User: What chemical problem does this site on the Death-on-curing protein from Pseudomonadota pose for an antibody Fv?

Target: MGEVTEPVWIEAELALAIHDRQLAEHGGPIGVRDAAALESALGRPRNQWAYGESDLCALAAAYAYGVARNHPFTDGNKRTAWVLARLFLALNNVQVGFAPEDAIQMVLALASGSLGEGEVARWFKARLS

Starting heavy and light chains: VH: EVQLVESGGGLVQPGGSLRLSCAASEFTFSSYAMSWVRQAPGKGLEWVSVINNRGSTYYADSVKGRFTISRDNSKNTLYLQMNSLRAEDTGVYYCARVDKRSFAYWGQGTLVTVSS VL: DIQMTQSPSSLSASVGDRVTITCQASQDILSDLNWYQQKPGKAPKLLIFDASKLQTGVPSRFSASGSGTDFTFTISSLQPEDIATYYCHQYATVPRTFGQGTRLEIK

Modelled complex:
Amino acid sequence: MGEVTEPVWIEAELALAIHDRQLAEHGGPIGVRDAAALESALGRPRNQWAYGESDLCALAAAYAYGVARNHPFTDGNKRTAWVLARLFLALNNVQVGFAPEDAIQMVLALASGSLGEGEVARWFKARLS
Amino acid sequence: EVQLVESGGGLVQPGGSLRLSCAASEFTFSSYAMSWVRQAPGKGLEWVSVINNRGSTYYADSVKGRFTISRDNSKNTLYLQMNSLRAEDTGVYYCARVDKRSFAYWGQGTLVTVSS
Amino acid sequence: DIQMTQSPSSLSASVGDRVTITCQASQDILSDLNWYQQKPGKAPKLLIFDASKLQTGVPSRFSASGSGTDFTFTISSLQPEDIATYYCHQYATVPRTFGQGTRLEIK
């Protein structure tokens, strides 16, 4: 017998719409570079949930890590990674607070490989409101 | 030490049913996702099903609609109800605890044979 | 589903030999890969997680590396007790899938 509160997930259509908005605001080449990489990135938090991860901050980190490291889009992967993670938390009623400069540093460290997925999860966890 | 003990295996005819149990001890059962993994004779490992710590269930395509995973946290027991059994379901069925992102603890397995 | 392909399917080696097994994923799985050992008649045992990290209690002759789609598992000096089948296992997506296994025998 278990809990039935499955998180609200981000589907491919929404992820694409978010990416399109990031390009419209900030420029850059449009398009999906690797559709399988996008599918993998969006499936990452679902897999973690299926196998026992219930911390919403950890699941948000999985979105950010998957997009930032798999590079599913031609451009805008870092911004999209960040926005998807925040959107997931918002859709699941989790509020976070942060200084914009701290968020930029975290996303750059994640994209460069100097920050791990667990560290991103702890970054969100430390900023819960 | 984490202990997982499977039971309920046996010989059954095609189309029959069996219910496997996995008794867990020496850890907080309700905090972990639990999985079934099977192995046909002389073959490799095949994931069958997982039930997470919130009760959500997932199945391999080969068993969907026929197998049902469940848990009773008050009895520290994992179950696998297997219906409409086929010869290809023959194998050893292992119960495993999911640790982080791996199957770190396994039971000894219970043999299921589906044969006329 | 992510397909995991191991090479070789079986091999024989002498005590003291260096043994290498490879695993290829059909998609980028970053470092979401485990290696298991299964001795005859026994349940599988986790040896390596996160592609390269040794599980506690695993002898240092075992090692592994790789990321993305190509992964390598190595036994630096084969011992008689290493007779087993070795499996890679991805945990990037549902369903989490195993390689077909590599059976290792001593000559």
């Amino acid at each position: 017998m278990g809990e039935v509160t499955e998180p609200v997930w981000i589907e491919a259509e929404l992820a694409l719409a978010i990416h399109d908005r990031q390009l419209a605001e900030h420029g850059g080449p449009i398009g999906v570079r690797d559709a399988a990489a996008l599918e993998s990135a969006l499936g990452r938090p679902r897999n973690q949930w299926a196998y026992g991860e219930s911390d919403l901050c950890a699941l948000a980190a999985a979105y950010a890590y998957g997009v930032a490291r798999n590079h599913p889009f031609t451009d805008g992967n870092k911004r999209t990674a960040w926005v998807l993670a925040r959107l997931f938390l918002a859709l699941n009623n989790v509020q976070v607070g942060f200084a914009p400069e701290d968020a930029i540093q975290m996303v750059l460290a994640l994209a460069s490989g100097s920050l791990g997925e667990g560290e991103v999860a702890r970054w969100f966890k430390a900023r819960l409101s | 030490e984490v202990q997982l003990v499977e039971s309920g295996g046996g010989l059954v005819q095609p189309g029959g049913s069996l219910r496997l149990s996995c008794a867990a001890s020496e850890f907080t059962f309700s905090s972990y996702a639990m999985s079934w993994v099977r192995q046909a004779p002389g073959k490799g490992l095949e994931w069958v099903s997982v039930i997470n710590n919130r009760g959500s269930t997932y199945y391999a395509d080969s068993v969907k609609g026929r197998f049902t995973i469940s848990r009773d946290n008050s009895k520290n027991t994992l179950y696998l109800q297997m219906n409409s059994l086929r010869a290809e379901d023959t194998g050893v069925y292992y119960c495993a605890r999911v640790d982080k992102r791996s199957f770190a603890y396994w039971g000894q397995g219970t043999l299921v044979t589906v044969s006329s | 589903d992510i397909q995991m392909t191991q090479s070789p399917s079986s091999l024989s080696a002498s005590v003291g030999d260096r043994v290498t097994i490879t695993c290829q994923a059909s998609q980028d799985i970053l470092s979401d890969l485990n290696w298991y050992q299964q001795k005859p008649g026994k349940a599988p045992k986790l040896l390596i997680f996160d592609a390269s990290k040794l599980q506690t209690g695993v002898p240092s002759r075992f090692s592994a590396s790789g990321s993305g789609t190509d992964f390598t598992f190595t036994i630096s000096s084969l011992q008689p007790e290493d007779i087993a089948t070795y499996y890679c296992h991805q945990y990037a997506t549902v369903p989490r899938t195993f390689g077909q296994g590599t059976r290792l025998e001593i000559k």

Expert: The site mixes helix and loop, with aromatic rings to cover, backbone groups to hydrogen-bond, and both positive and negative charges to accommodate. Numbering runs sequentially along each chain. At the start, heavy-chain A33, W47, V50, V98 and F103 surround target Y51, while light-chain D32 pairs with target R44. Nothing here is assayed; all structures and effects on binding are a model's predictions.

User: What does heavy-chain A33S+R101N do?

Expert: A33, in CDR-H1, rests against target Y51, while R101, in CDR-H3, has no steady partner. The variant is predicted to weaken binding. S33 hydrogen-bonds to the backbone of target Y51 and N101 stays unengaged, but heavy-chain N52 loses its bond to target W49. A polar group may suit this pocket less than a methyl, though either substitution could be responsible.

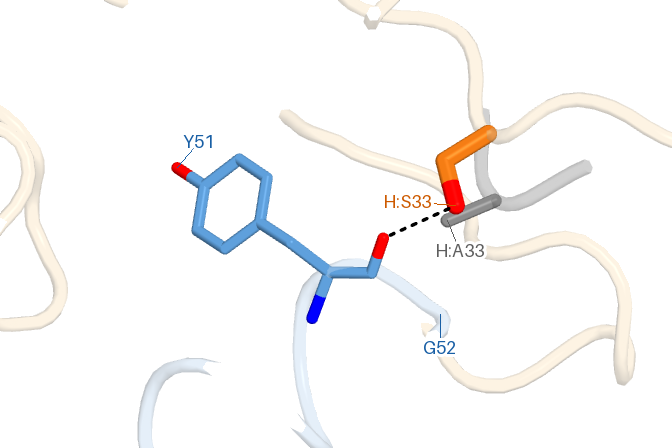
Heavy-chain A33S near target Y51 and G52, with the old side chain gray, the new one orange and target residues blue. Throughout, dashed lines are the polar contacts of just the one model drawn; a bond that most other predictions lack is treated as absent in the text.

User: And heavy-chain N52L+R101K?

Expert: N52, in CDR-H2, hydrogen-bonds to the backbone of target W49; R101 has no lasting contact. This variant is expected to be a much weaker binder. No reliable pose emerges. Leucine cannot make asparagine's side-chain bond, a plausible but unisolated cause.

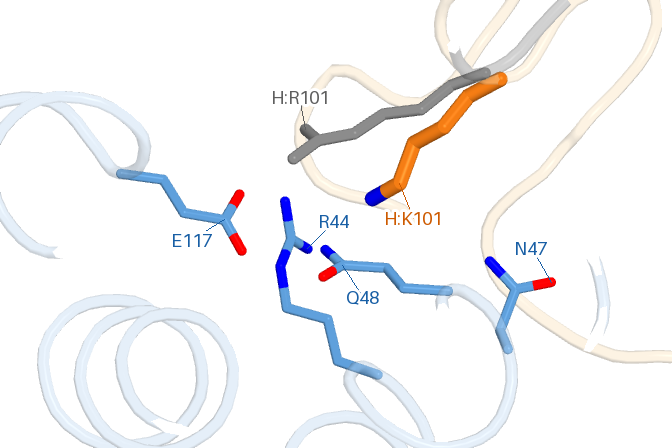
Heavy-chain R101K, overlaid on the parent's pose, near target R44, N47, Q48 and E117.

User: What about light-chain Q27R+K53S?

Expert: Q27, in CDR-L1, grazes target A36 and S40, and K53, in CDR-L2, holds nothing steadily. The pair is predicted to improve binding and becomes the parent sequence. R27 brushes target E39 and S40, while S53 stays free. A positive charge near the glutamate may help, though these faint contacts cannot assign the credit.

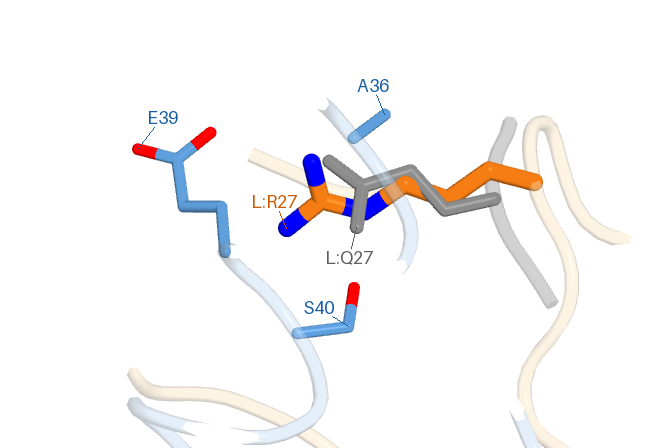
Light-chain Q27R beside target A36, E39 and S40.

User: How does heavy-chain N53K fare?

Expert: N53, in CDR-H2, lies against target G52 and hydrogen-bonds to its backbone. The substitution is predicted to impair binding greatly. The complex has no dependable pose. Glycine leaves the backbone accessible to a short amide, and a long, charged lysine probably cannot reproduce that fit.

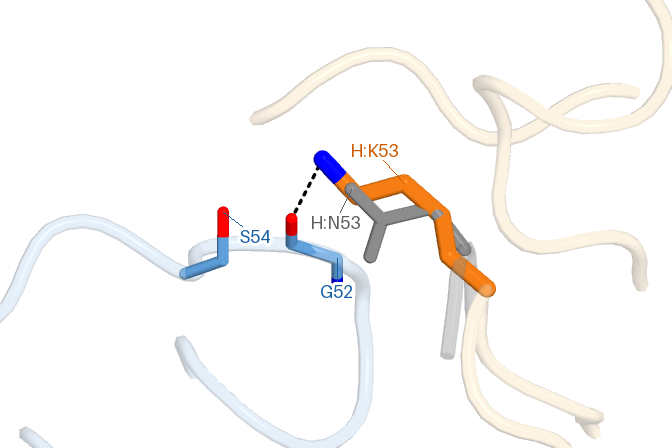
Heavy-chain N53K near target G52 and S54.

User: What happens with light-chain R27H+L30F?

Expert: R27 skims target E39 and S40, while L30, also in CDR-L1, lies against target Y65, R69 and N70. By the score, the variant is inferior. H27 meets target A36, and F30 contacts target R44, Y65, G66 and N70. A salt bridge that heavy-chain R101 makes to target E117 in the current parent disappears. The lost charge at 27 or the bulkier ring at 30 may unsettle the fit.

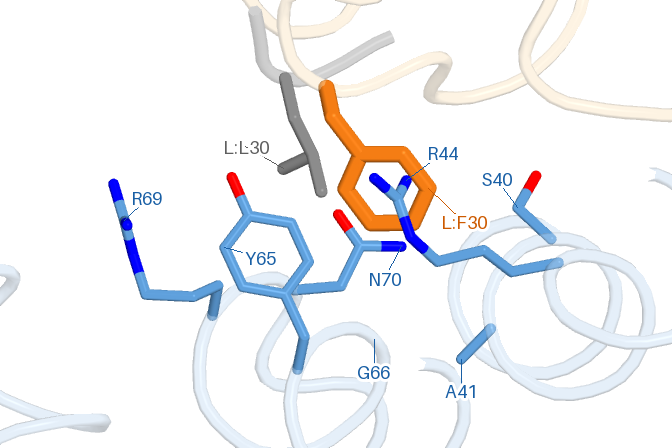
Light-chain L30F among target R44, Y65, G66, R69 and N70.

User: And heavy-chain R101Y+light-chain Y91K?

Expert: R101 pairs with target E117, and Y91, in CDR-L3, only grazes target N47. The variant is expected to be a stronger binder, so both substitutions enter the parent sequence. Y101 lies against target Q48 and E53 and hydrogen-bonds to E53. K91 bonds to target N47 through its backbone, while light-chain R96 loses its bond there. Tyrosine's combination of ring and hydroxyl plausibly outweighs the lost salt bridge, but K91 may contribute.

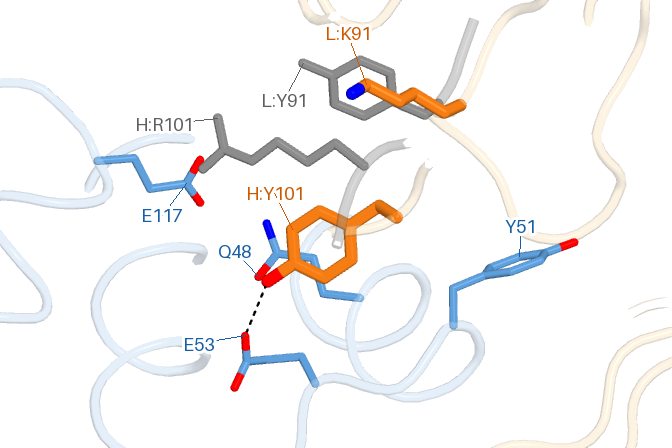
Heavy-chain R101Y and light-chain Y91K with target Q48, Y51, E53 and E117.

User: What does heavy-chain N53K+A104V do?

Expert: N53 bonds to the backbone of target G52; A104, in CDR-H3, has no steady target contact. Binding is predicted to weaken sharply. K53 merely brushes target G52 and S54, without the hydrogen bond, and V104 remains unengaged. Given its earlier result alone, N53K is the likely cause.

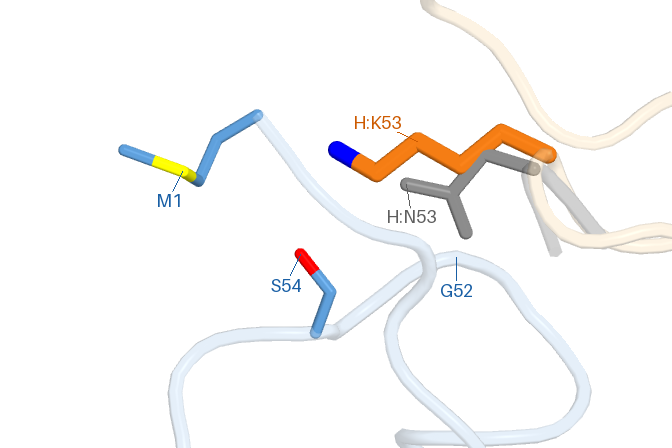
Heavy-chain N53K near target M1, G52 and S54.

User: How about heavy-chain A33V+Y101R?

Expert: A33 touches target Y51, while Y101 engages target Q48 and E53. This pair is far inferior by the score. V33 still meets Y51, but R101 finds no steady partner, and heavy-chain W47, N52 and N53 lose packing against the target. Valine may crowd the pocket, compounding the loss of the tyrosine contacts.

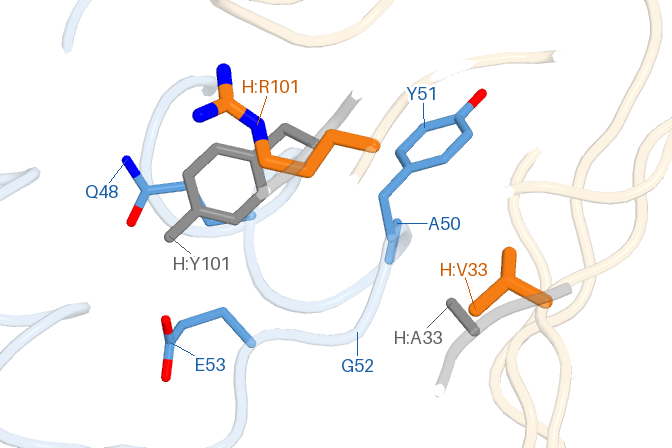
Heavy-chain A33V+Y101R with target Q48, A50, Y51, G52 and E53.

User: And heavy-chain V50M+Y101Q?

Expert: V50, in CDR-H2, sits against target Y51, and Y101 contacts target Q48 and E53. The prediction is that binding is greatly impaired. M50 touches target A50 and Y51, and Q101 shifts to Y51, while heavy-chain A33 and W47 lose hold of that residue. Longer methionine may displace the ring, and glutamine does not replace tyrosine's bond to target E53.

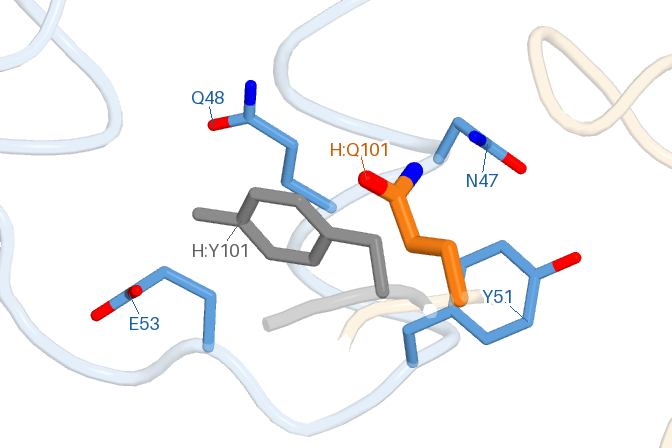
Heavy-chain Y101Q near target N47, Q48, Y51 and E53.

User: What follows from heavy-chain N52V+N53S?

Expert: These asparagines bond to the backbone of target W49 and G52, respectively, and N52 also touches target A50. A much weaker binder is expected. No trustworthy pose is found. Valine has no polar side chain and serine is shorter, so both backbone bonds are probably compromised.

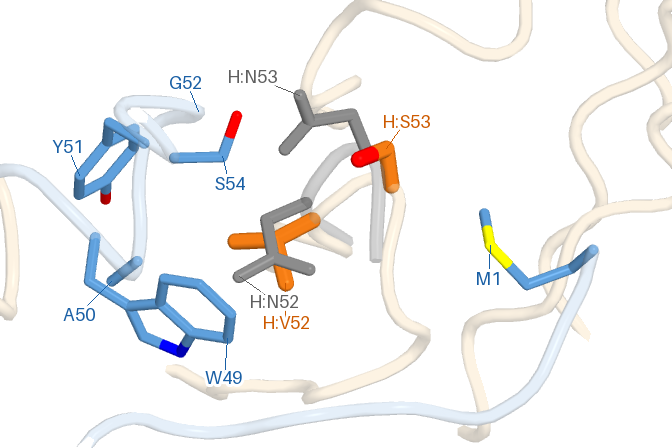
Heavy-chain N52V+N53S, overlaid on the parent's pose, near target W49, A50, Y51 and G52.

User: What about heavy-chain Y101W+light-chain V94L?

Expert: Y101 contacts target Q48 and E53. V94, in CDR-L3, touches target N47 and makes backbone hydrogen bonds with N47 and Y51. The combination is predicted to weaken binding. W101 keeps Q48 but loses E53, while L94 packs against target N47, A50 and Y51 without the backbone bonds. Larger side chains apparently fail to repay the lost polar contacts.

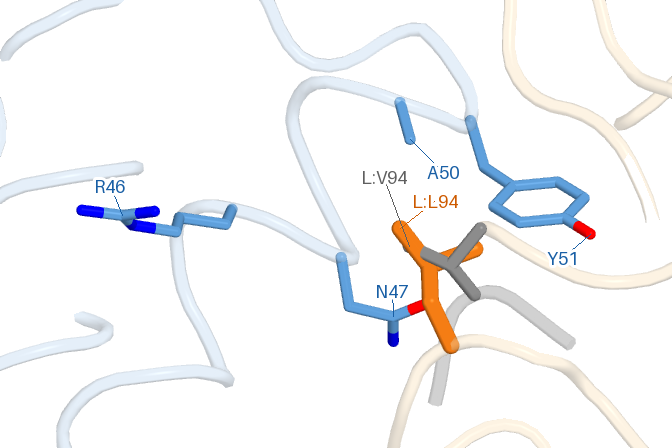
Light-chain V94L beside target R46, N47, A50 and Y51.

User: And heavy-chain Y101R+light-chain T93S?

Expert: Y101 engages target Q48 and E53, whereas T93, in CDR-L3, skims target N47 and Y51. The score rates this variant far inferior. S93 grazes only N47. R101 touches Q48 but loses E53 and sits near the positive target R44. Repulsion may add to the cost, though losing tyrosine is what both Y101R variants share.

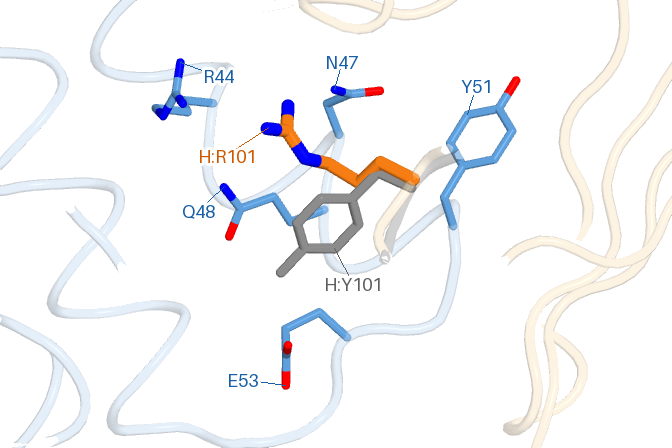
Heavy-chain Y101R near target R44, N47, Q48, Y51 and E53.

User: How does light-chain K91L+T93S fare?

Expert: K91 bonds through its backbone to target N47, and T93 lightly touches target N47 and Y51. The variant is expected to be a weaker binder. L91 keeps the backbone bond and S93 still grazes N47, but heavy-chain Y101 loses target Q48 and E53. The effect may therefore be indirect, with one of these light-chain positions helping to place CDR-H3.

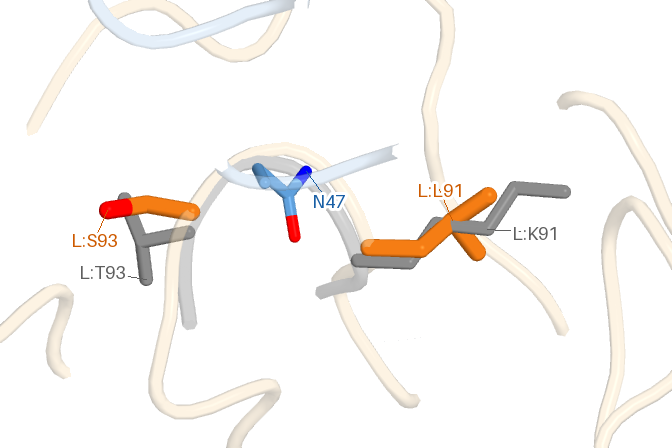
Light-chain K91L+T93S beside target N47.

User: What does heavy-chain S56A do?

Expert: S56, in CDR-H2, brushes target V4, E6 and W49. The substitution is predicted to strengthen binding and joins the parent sequence. A56 grazes only V4 and W49. Light-chain V94 gains target A50 and light-chain R96 regains its bond to target N47, although heavy-chain W47 loses packing against target Y51. A methyl may suit the nonpolar neighbours better than a hydroxyl, but the contact is slight.

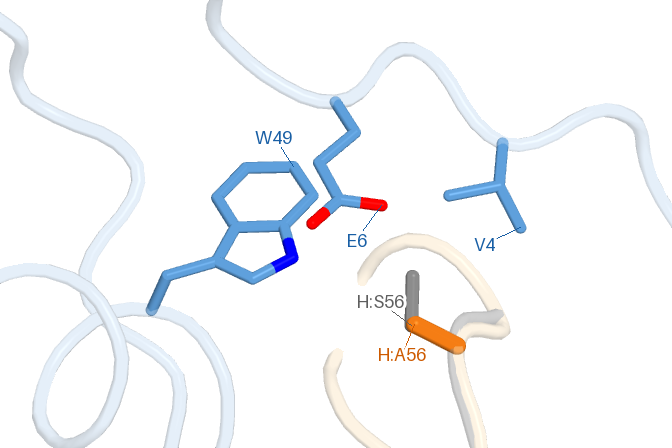
Heavy-chain S56A near target V4, E6 and W49.

User: And heavy-chain I51S?

Expert: I51, in CDR-H2, has no steady target contact. The change is predicted to impair binding. S51 is likewise unengaged, yet light-chain V94 loses target A50 and light-chain R96 loses its bond to target N47. Direct contacts do not explain this; isoleucine may support the loop from within.

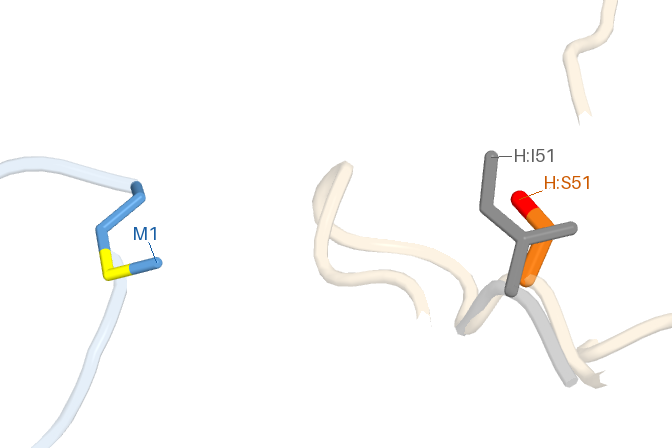
Heavy-chain I51S with target M1.

User: Which design comes out best?

Expert: It carries heavy-chain S56A+R101Y and light-chain Q27R+K53S+Y91K. It is expected to be a much stronger binder than the start, with a confidently modelled interface in which light-chain R27 forms a salt bridge with target E39.

Final sequence: VH: EVQLVESGGGLVQPGGSLRLSCAASEFTFSSYAMSWVRQAPGKGLEWVSVINNRGATYYADSVKGRFTISRDNSKNTLYLQMNSLRAEDTGVYYCARVDKYSFAYWGQGTLVTVSS VL: DIQMTQSPSSLSASVGDRVTITCQASRDILSDLNWYQQKPGKAPKLLIFDASSLQTGVPSRFSASGSGTDFTFTISSLQPEDIATYYCHQKATVPRTFGQGTRLEIK

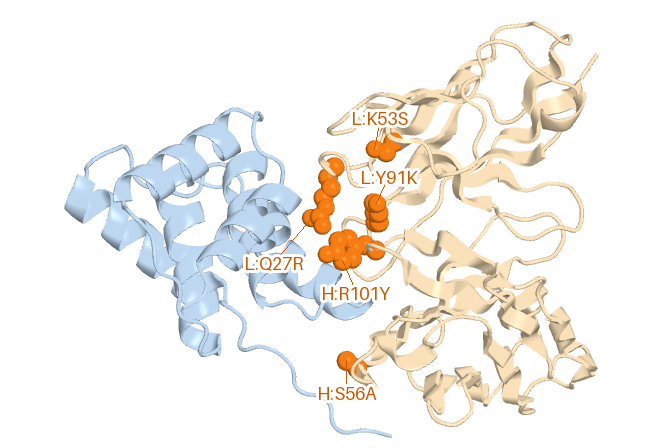
The whole final complex, with the target pale blue, the binder pale orange and side chains that differ from the start as orange spheres.

User: What does this target want from a binder?

Expert: The predictions favor a snug pocket for target Y51, lined by small heavy-chain A33 and V50, nonpolar V98 and F103, and hydrogen-bonding W47. They favor short amides at heavy-chain 52 and 53 for the backbone of target W49 and G52, and tyrosine at heavy-chain 101 for target Q48 and E53. Alanine suits heavy-chain 56, and isoleucine is worth keeping at heavy-chain 51.

Light-chain K91, A92, V94 and R96 hold target N47, largely through backbone bonds. Light-chain R27 and D32 complement target E39 and R44, while light-chain L30 covers target Y65, R69 and N70.

The predictions argue most clearly against lysine at heavy-chain 53. From paired substitutions, they also caution against nonpolar residues at heavy-chain 52, extra bulk around target Y51, and giving up the tyrosine at heavy-chain 101.